# Side-chain changes in a minibinder against inositol-1-monophosphatase

The site on inositol-1-monophosphatase from Burkholderiales posed a mixed chemical problem. A binder had to cover a largely nonpolar helix while accommodating charged side chains and exposed backbone in the neighbouring loops. The starting design was an 86-residue minibinder that met this surface with two helices.

Target sequence: MTDLATQARDFAKVLALEAAQMIQQTGAQPPEVEFKSAGDWCSALDRSIEEHLKTRIAERYPDHGFLGEESAKTQVSGGLLWVIDPIDGSMNFLRGYPQYSVSIALLSDGEPIAACIVDPCRQEVFSAALNHGATLNGKPLHVAGTDHLQLAVAATVFPKPRAASLPEYLIQFARTVATVSGVRRAGSMALELAYLAAGRVDVFWSHDMGSWDAAAGVLLIREAGGHILTLDGLVWHESRRIAAAAPQLANMWFQLLVSESP

Starting binder sequence: GLTEEEKEEREERRERLEEKLELLEEMLEIIDEEIEEAEEELEEDDDEEDEEYLERLKKVKKEVKKIIKKLEKELEEEEEEEEEEQ

Structure prediction before any mutation:
Amino acid sequence: MTDLATQARDFAKVLALEAAQMIQQTGAQPPEVEFKSAGDWCSALDRSIEEHLKTRIAERYPDHGFLGEESAKTQVSGGLLWVIDPIDGSMNFLRGYPQYSVSIALLSDGEPIAACIVDPCRQEVFSAALNHGATLNGKPLHVAGTDHLQLAVAATVFPKPRAASLPEYLIQFARTVATVSGVRRAGSMALELAYLAAGRVDVFWSHDMGSWDAAAGVLLIREAGGHILTLDGLVWHESRRIAAAAPQLANMWFQLLVSESP
Amino acid sequence: GLTEEEKEEREERRERLEEKLELLEEMLEIIDEEIEEAEEELEEDDDEEDEEYLERLKKVKKEVKKIIKKLEKELEEEEEEEEEEQ
Repeated sequence: MTDLATQARDFAKVLALEAAQMIQQTGAQPPEVEFKSAGDWCSALDRSIEEHLKTRIAERYPDHGFLGEESAKTQVSGGLLWVIDPIDGSMNFLRGYPQYSVSIALLSDGEPIAACIVDPCRQEVFSAALNHGATLNGKPLHVAGTDHLQLAVAATVFPKPRAASLPEYLIQFARTVATVSGVRRAGSMALELAYLAAGRVDVFWSHDMGSWDAAAGVLLIREAGGHILTLDGLVWHESRRIAAAAPQLANMWFQLLVSESP
Repeated sequence: GLTEEEKEEREERRERLEEKLELLEEMLEIIDEEIEEAEEELEEDDDEEDEEYLERLKKVKKEVKKIIKKLEKELEEEEEEEEEEQ
């Protein structure tokens, strides 16, 4: 298992860099004559990257499953599943706002054992392997040592307008703004989680995220000494209320988020 | 009197409070827009879940206003302490 985790991490880094290069070579703007909208072009690029990565994974690990938009059903014996988000932060990508990433994880029986998140804009490679720590461009990562919420920087992803949970989220946001030092909402969930693992932010929360989209960030944070929390009593990949925190803030952060709601 | 370092710390706290108030006021604008949209939808299709959603938004608005009022009091107290020490 530990051999697989480090081998898979190293392979995930290769894959993520290949995907990042495809993103950089193609750019955010569609060819003038081939697509009706930038959104259609982004979807085509997503599918192209996904197909490339699927092929590469099948060549190297033919017994592993693959989770993309079309492949979730290919779980094989051993419970090994690759989870890919080719462009996390696609709205930012389409607008040329330089905050988007490639996210790759290998899961064993539903828990991540290898992860890589690449920021192609800043050339930052975040990676982790179970029980081998987390790194940024080869240097060890640790979550921040922040120990009071008043000093913390929070990160978040907004739910969609009219989401059923919006009232709950808004009071959590207001409490967070009133309590912490600052809030970041940069538009790439994978990078927000990687930044927590790197100590650039201290706490995180979100509503109604795709259950597997957080997998790479979960491993990065855990291997960097942080805590993954859920506010609804479910495991992280089933939860609709995922949060994360530096270790000394975890209890205070949980209590702030779950305090009596209207 | 205050030292120059103490004056700078007070100014940073004041600026942080003002920034928080600005964000919360923007949040109230978003909440008001959501309330208007929910009210329009209820005029077209009376639905029990939409009525609960609207009521929860109104409660959130009240709670956000209470948070704003608390921060405004903190800012007011900071300014009063500054004036008394001069």

All structures and binding effects described here were inferred by computation, not observed in experiments. Each variant was made from the current lead, initially the starting design. Residues numbered above 150 belong to the target, and all others named belong to the binder.

## L24M, M27I and R56L

In the binder's first helix, Leu24 lay against target Ala174 and Val177, and Met27 against Leu170, Phe173 and Ala174. Arg56, in the second helix, touched Pro167. With these changes, engagement with the target was predicted to be preserved, and the current lead was kept. Met24 and Leu56 retained their predecessors' partners, while Ile27 lost Leu170, suggesting some tolerance for other nonpolar side chains.

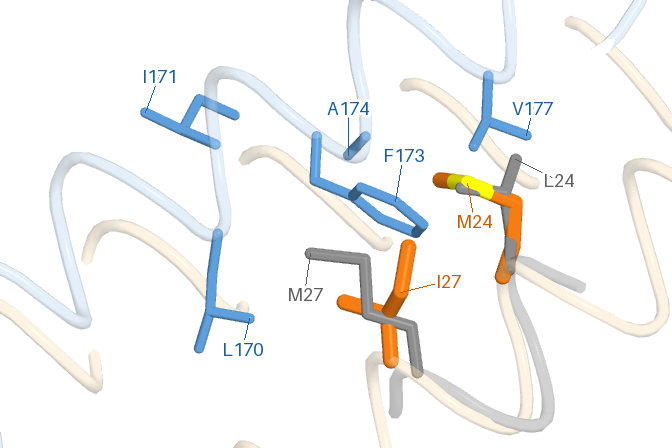
M27I and L24M are shown with old side chains gray, new ones orange and target residues, including Leu170, Phe173, Ala174 and Val177, blue. Dashes in these pictures mark polar contacts in a single prediction; a bond that most other predictions lack is treated as absent in the text.

## R16H, K20L and L57F

In the first helix, Arg16 grazed target Ser181, while Lys20 rested on Val177 and hydrogen-bonded to the Val180 backbone. Leu57, in the second, contacted Pro167. The variant was predicted to be a far worse binder than the current lead. No reliable bound structure emerged. Leucine cannot make the lysine's hydrogen bond, a plausible cause, although the other changes may have contributed.

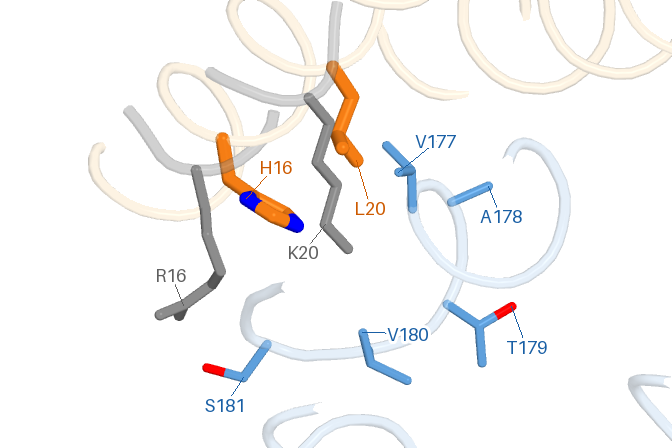
K20L and R16H are shown beside target Val177, Val180 and Ser181.

## L23F, E63M and L71V

Leu23 in the first helix touched target Val177. In the second, Glu63 met Ile171 and Pro262, and Leu71 just reached Ala178. The changes seemed to hurt modelled binding. Phe23 added contact with Phe173 and Met63 with Ser261, while Val71 stayed marginal. Elsewhere, Arg56 gained a hydrogen bond to the Ala164 backbone and Glu34 lost Leu166. These contacts, mostly gains, did not explain the decline.

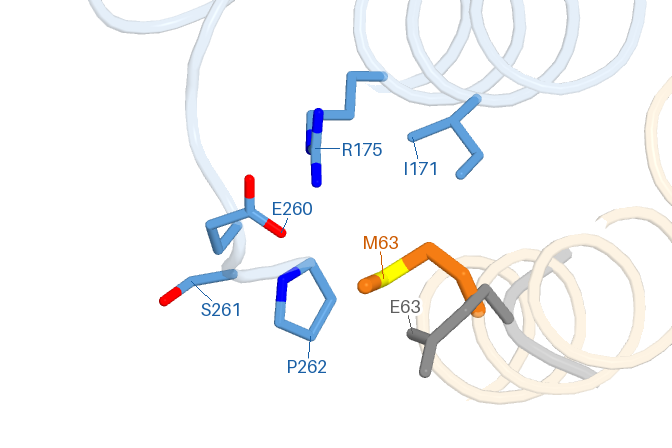
E63M is shown with target Ile171, Ser261 and Pro262.

## L24N, R56I and K59R

Binder Leu24 covered target Ala174 and Val177, while Arg56 and Lys59 in the second helix leaned on Pro167 and Pro262, respectively. The variant's predicted engagement faded sharply, and it could not be placed with confidence. Because methionine had been tolerated at position 24, a polar asparagine on this nonpolar patch was a likely, though unisolated, cause.

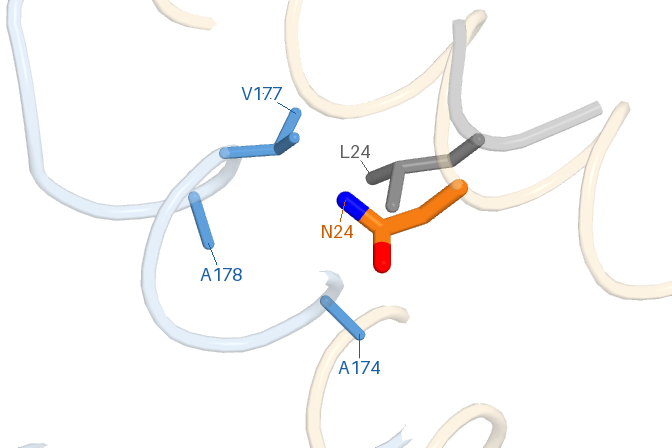
L24N is shown facing target Ala174, Val177 and Ala178.

## E37K, E41D and I67R

Late in the first helix, Glu37 brushed target Arg162 and Glu41 formed a salt bridge with it. Ile67 in the second helix sat on Ala174. This variant was expected to bind much less strongly, and its position on the target was uncertain. Arg67 may have forced a charge onto a nonpolar surface, while Lys37 and the shorter Asp41 may have weakened the attraction to Arg162.

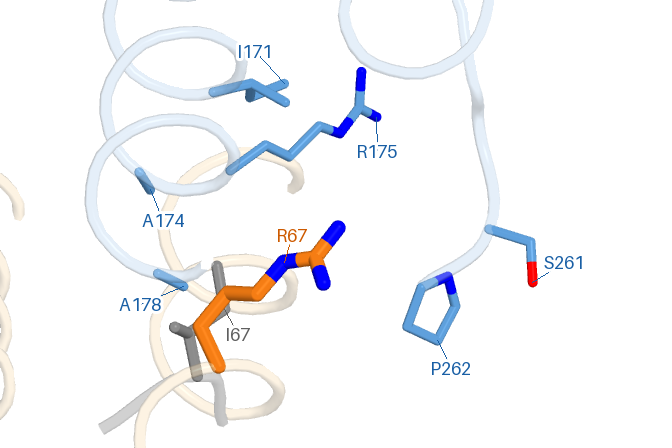
I67R is shown among target Ile171, Ala174, Arg175 and Ala178.

## I30W, E37I and K59A

Ile30, in the first helix, had no stable target contact, Glu37 lightly touched target Arg162, and Lys59 lay on Pro262. With these changes, the binder was predicted to grip the target better, and it became the current lead. Neither Trp30 nor Ala59 made steady contact, and Ile37 only grazed Arg162. Binder Ile31 and Glu34 also lost packing, so the contacts left the gain unexplained.

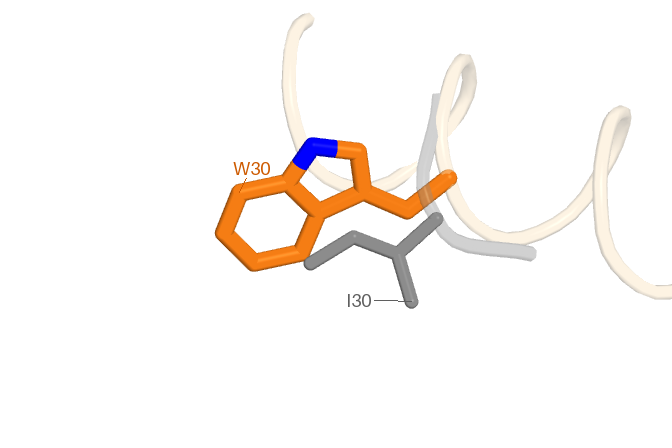
I30W is shown with no target residue near enough to draw.

## K20R, Y53Q and L71I

Lys20 now hydrogen-bonded to the backbone of target Ala178 and Val180. In the second helix, Tyr53 lay against Arg162 and Pro167, and Leu71 against Ala178. When the binder took on these changes, its computed engagement held about steady, and they were not adopted. Arg20 added backbone bonds to Val177 and Thr179, and Gln53 made one to Ala163. Gln53's loss of Arg162 and looser packing by Ile71 may have offset those gains.

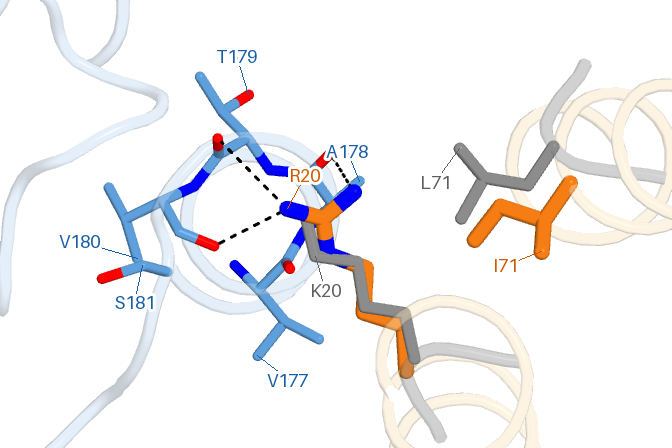
K20R and L71I are shown along target Val177 to Ser181.

## A38P, E41A and L71F

Ala38, within the first helix, made no lasting target contact, Glu41 paired with target Arg162, and Leu71 touched Ala178. The variant was modelled as a worse binder than the current lead. Ala41 lost the salt bridge, whereas Phe71 still reached Ala178. The missing charge pair could account for this, as could a proline interrupting the helix's hydrogen bonding.

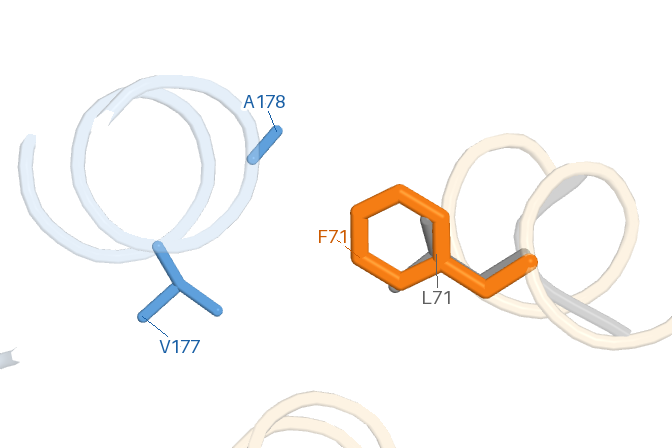
L71F is shown near target Val177 and Ala178, with the old binder superimposed on the new pose.

## I31L, E34T and R56P

In the first helix, Ile31 skimmed target Leu170 and Glu34 formed a salt bridge with Arg162. Arg56 rested on Pro167. In the prediction, these changes seemed to hurt binding severely, leaving no dependable model of the complex. Pro56 may have distorted the second helix, and neutral Thr34 could not keep the salt bridge.

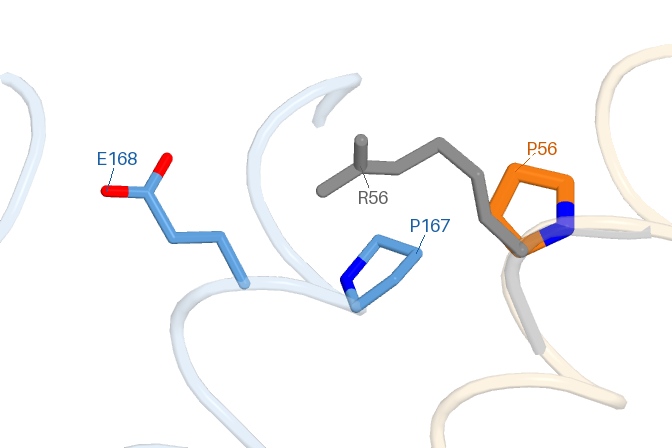
R56P is shown next to target Pro167 and Glu168.

## K20Q, E34D and V60L

Lys20 bonded to the target backbone, Glu34 paired with Arg162, and Val60 in the second helix fitted against Pro167 and Ile171. The variant's computed engagement fell steeply, and no convincing binding mode was found. Possible reasons included the lost positive charge at position 20, the shorter reach of Asp34 and crowding by Leu60.

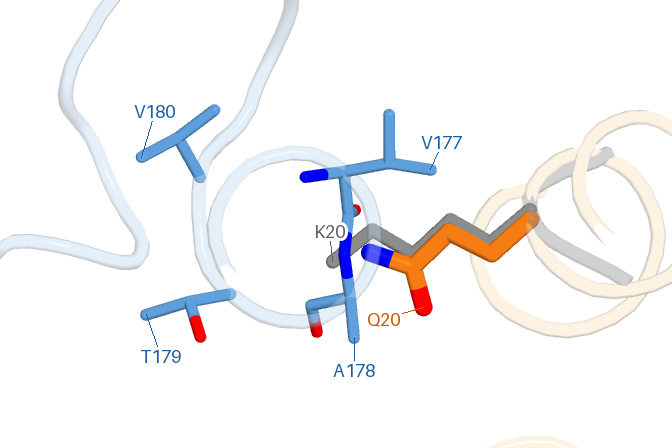
K20Q is shown near target Val177 to Val180, with the variant overlaid on the earlier design's pose.

## L21I, M27L and K66R

Leu21 in the first helix and Lys66 in the second lacked steady target contacts, while Met27 covered target Leu170, Phe173 and Ala174. The variant was predicted to bind more strongly and became the current lead. Arg66 reached Pro262, Leu27 only brushed the methionine's former partners, and Ile21 stayed off the interface. The longer arginine may have helped, but its contribution was not isolated.

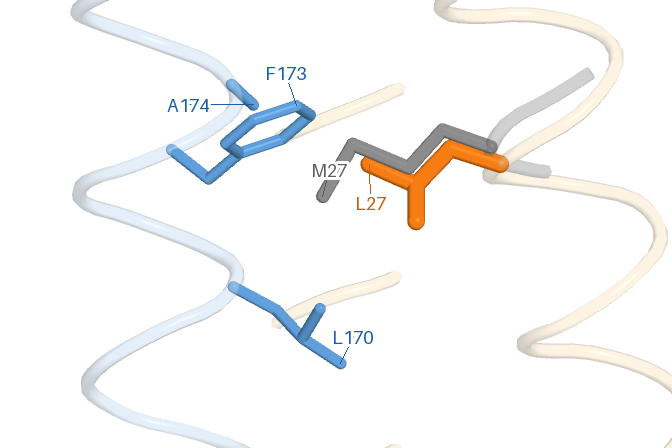
M27L is shown opposite target Leu170, Phe173 and Ala174.

## K20Y, L23Y and L24M

Binder Lys20, Leu23 and Leu24 surrounded target Val177, with the lysine also bonded to the Val180 backbone. With these changes, the modelled grip was far worse, and the binder could not be positioned reliably. Since L24M had been tolerated earlier, the tyrosines were the likelier cause, perhaps by crowding Val177 and removing the lysine's amino group.

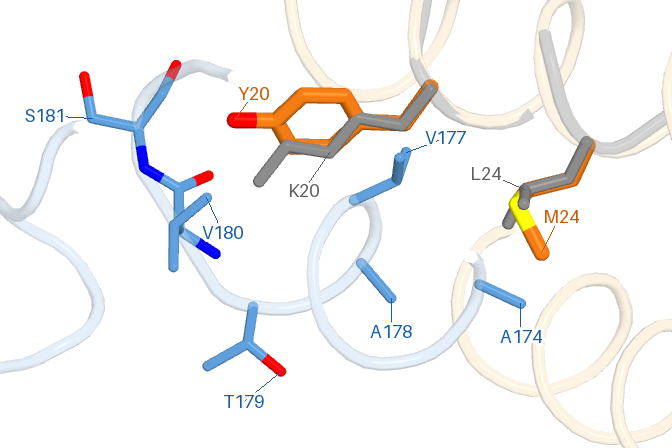
K20Y and L24M are shown near target Ala174, Val177 and Val180, with the variant overlaid on the earlier design's pose.

## E41Q, V64Y and L71W

Glu41 paired with target Arg162, while in the second helix Val64 grazed Ala174 and Leu71 lay on Ala178. Taking on these changes was predicted to impair engagement greatly. No trustworthy complex resulted. Large rings opposite the two alanines may have held the helices apart, and Gln41 lacked the charge for a salt bridge.

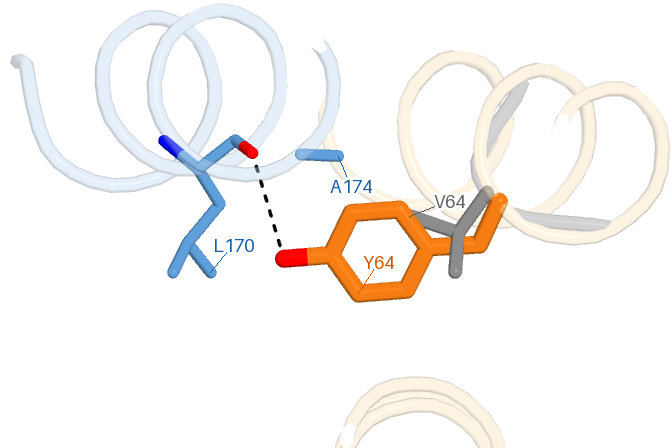
V64Y is shown with target Leu170 and Ala174.

## L23I, I37Q and D46P

Leu23 contacted target Val177, Ile37 just reached Arg162, and Asp46, in the loop between the binder's helices, had no stable target contact. The variant was predicted to be a better binder than the current lead and replaced it. Contacts at all three positions were unchanged and offered no explanation. Pro46 may have stiffened the loop, though this was not tested separately.

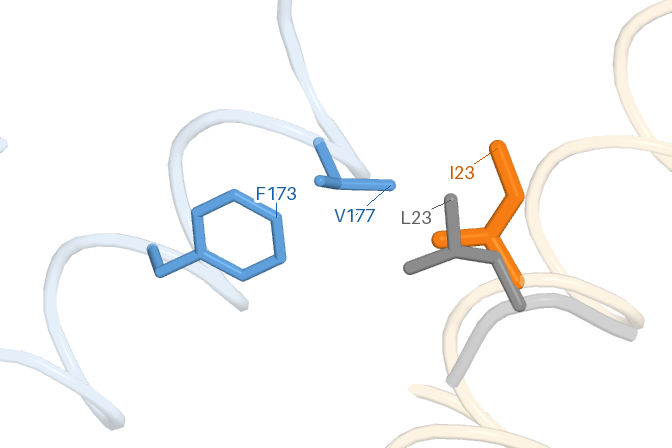
L23I is shown beside target Phe173 and Val177.

## The final design

That last variant was the best overall, with a confidently modelled interface and far better predicted binding than the start. Relative to the starting design, it carried L21I, L23I, M27L, I30W, E37Q, D46P, K59A and K66R.

Final binder sequence: GLTEEEKEEREERRERLEEKIEILEELLEWIDEEIEQAEEELEEDPDEEDEEYLERLKAVKKEVKRIIKKLEKELEEEEEEEEEEQ

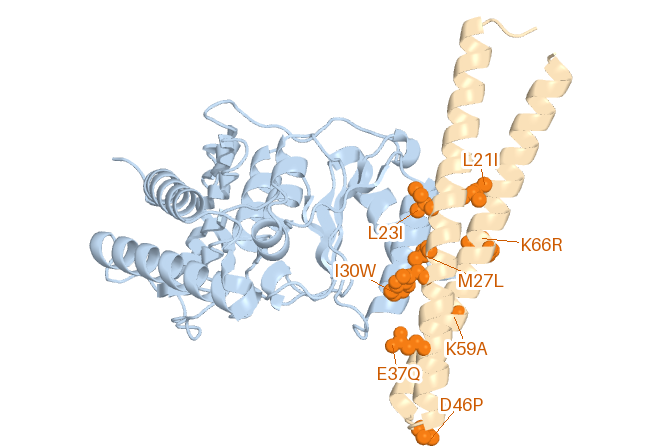
The final complex is shown with the target pale blue, the binder pale orange and side chains that differ from the start as orange spheres.

## What the predictions favored

Because changes came in groups, preferences at single positions remained inferences. The predictions favored a core of moderately sized aliphatic side chains: binder Ile23 and Leu24 around target Val177, Ile31 and Val60 on Leu170, Ile67 on Ala174 and Arg175, and Leu71 on Ala178. Around this core in the final model, Trp30 met Leu166, Tyr53 and Arg56 covered Pro167, Glu63 touched Ile171, and Arg66 reached Pro262.

At one end, the predictions favored a long, positively charged hydrogen-bond donor at position 20, either lysine or arginine, for the target backbone at Ala178 and Val180. At the other, they favored keeping glutamate at positions 34 and 41, near target Arg162. They disfavored variants that shortened or neutralized these acids, put asparagine at 24 or arginine at 67, introduced aromatic rings at 20, 23, 57, 64 or 71, or placed proline within a helix.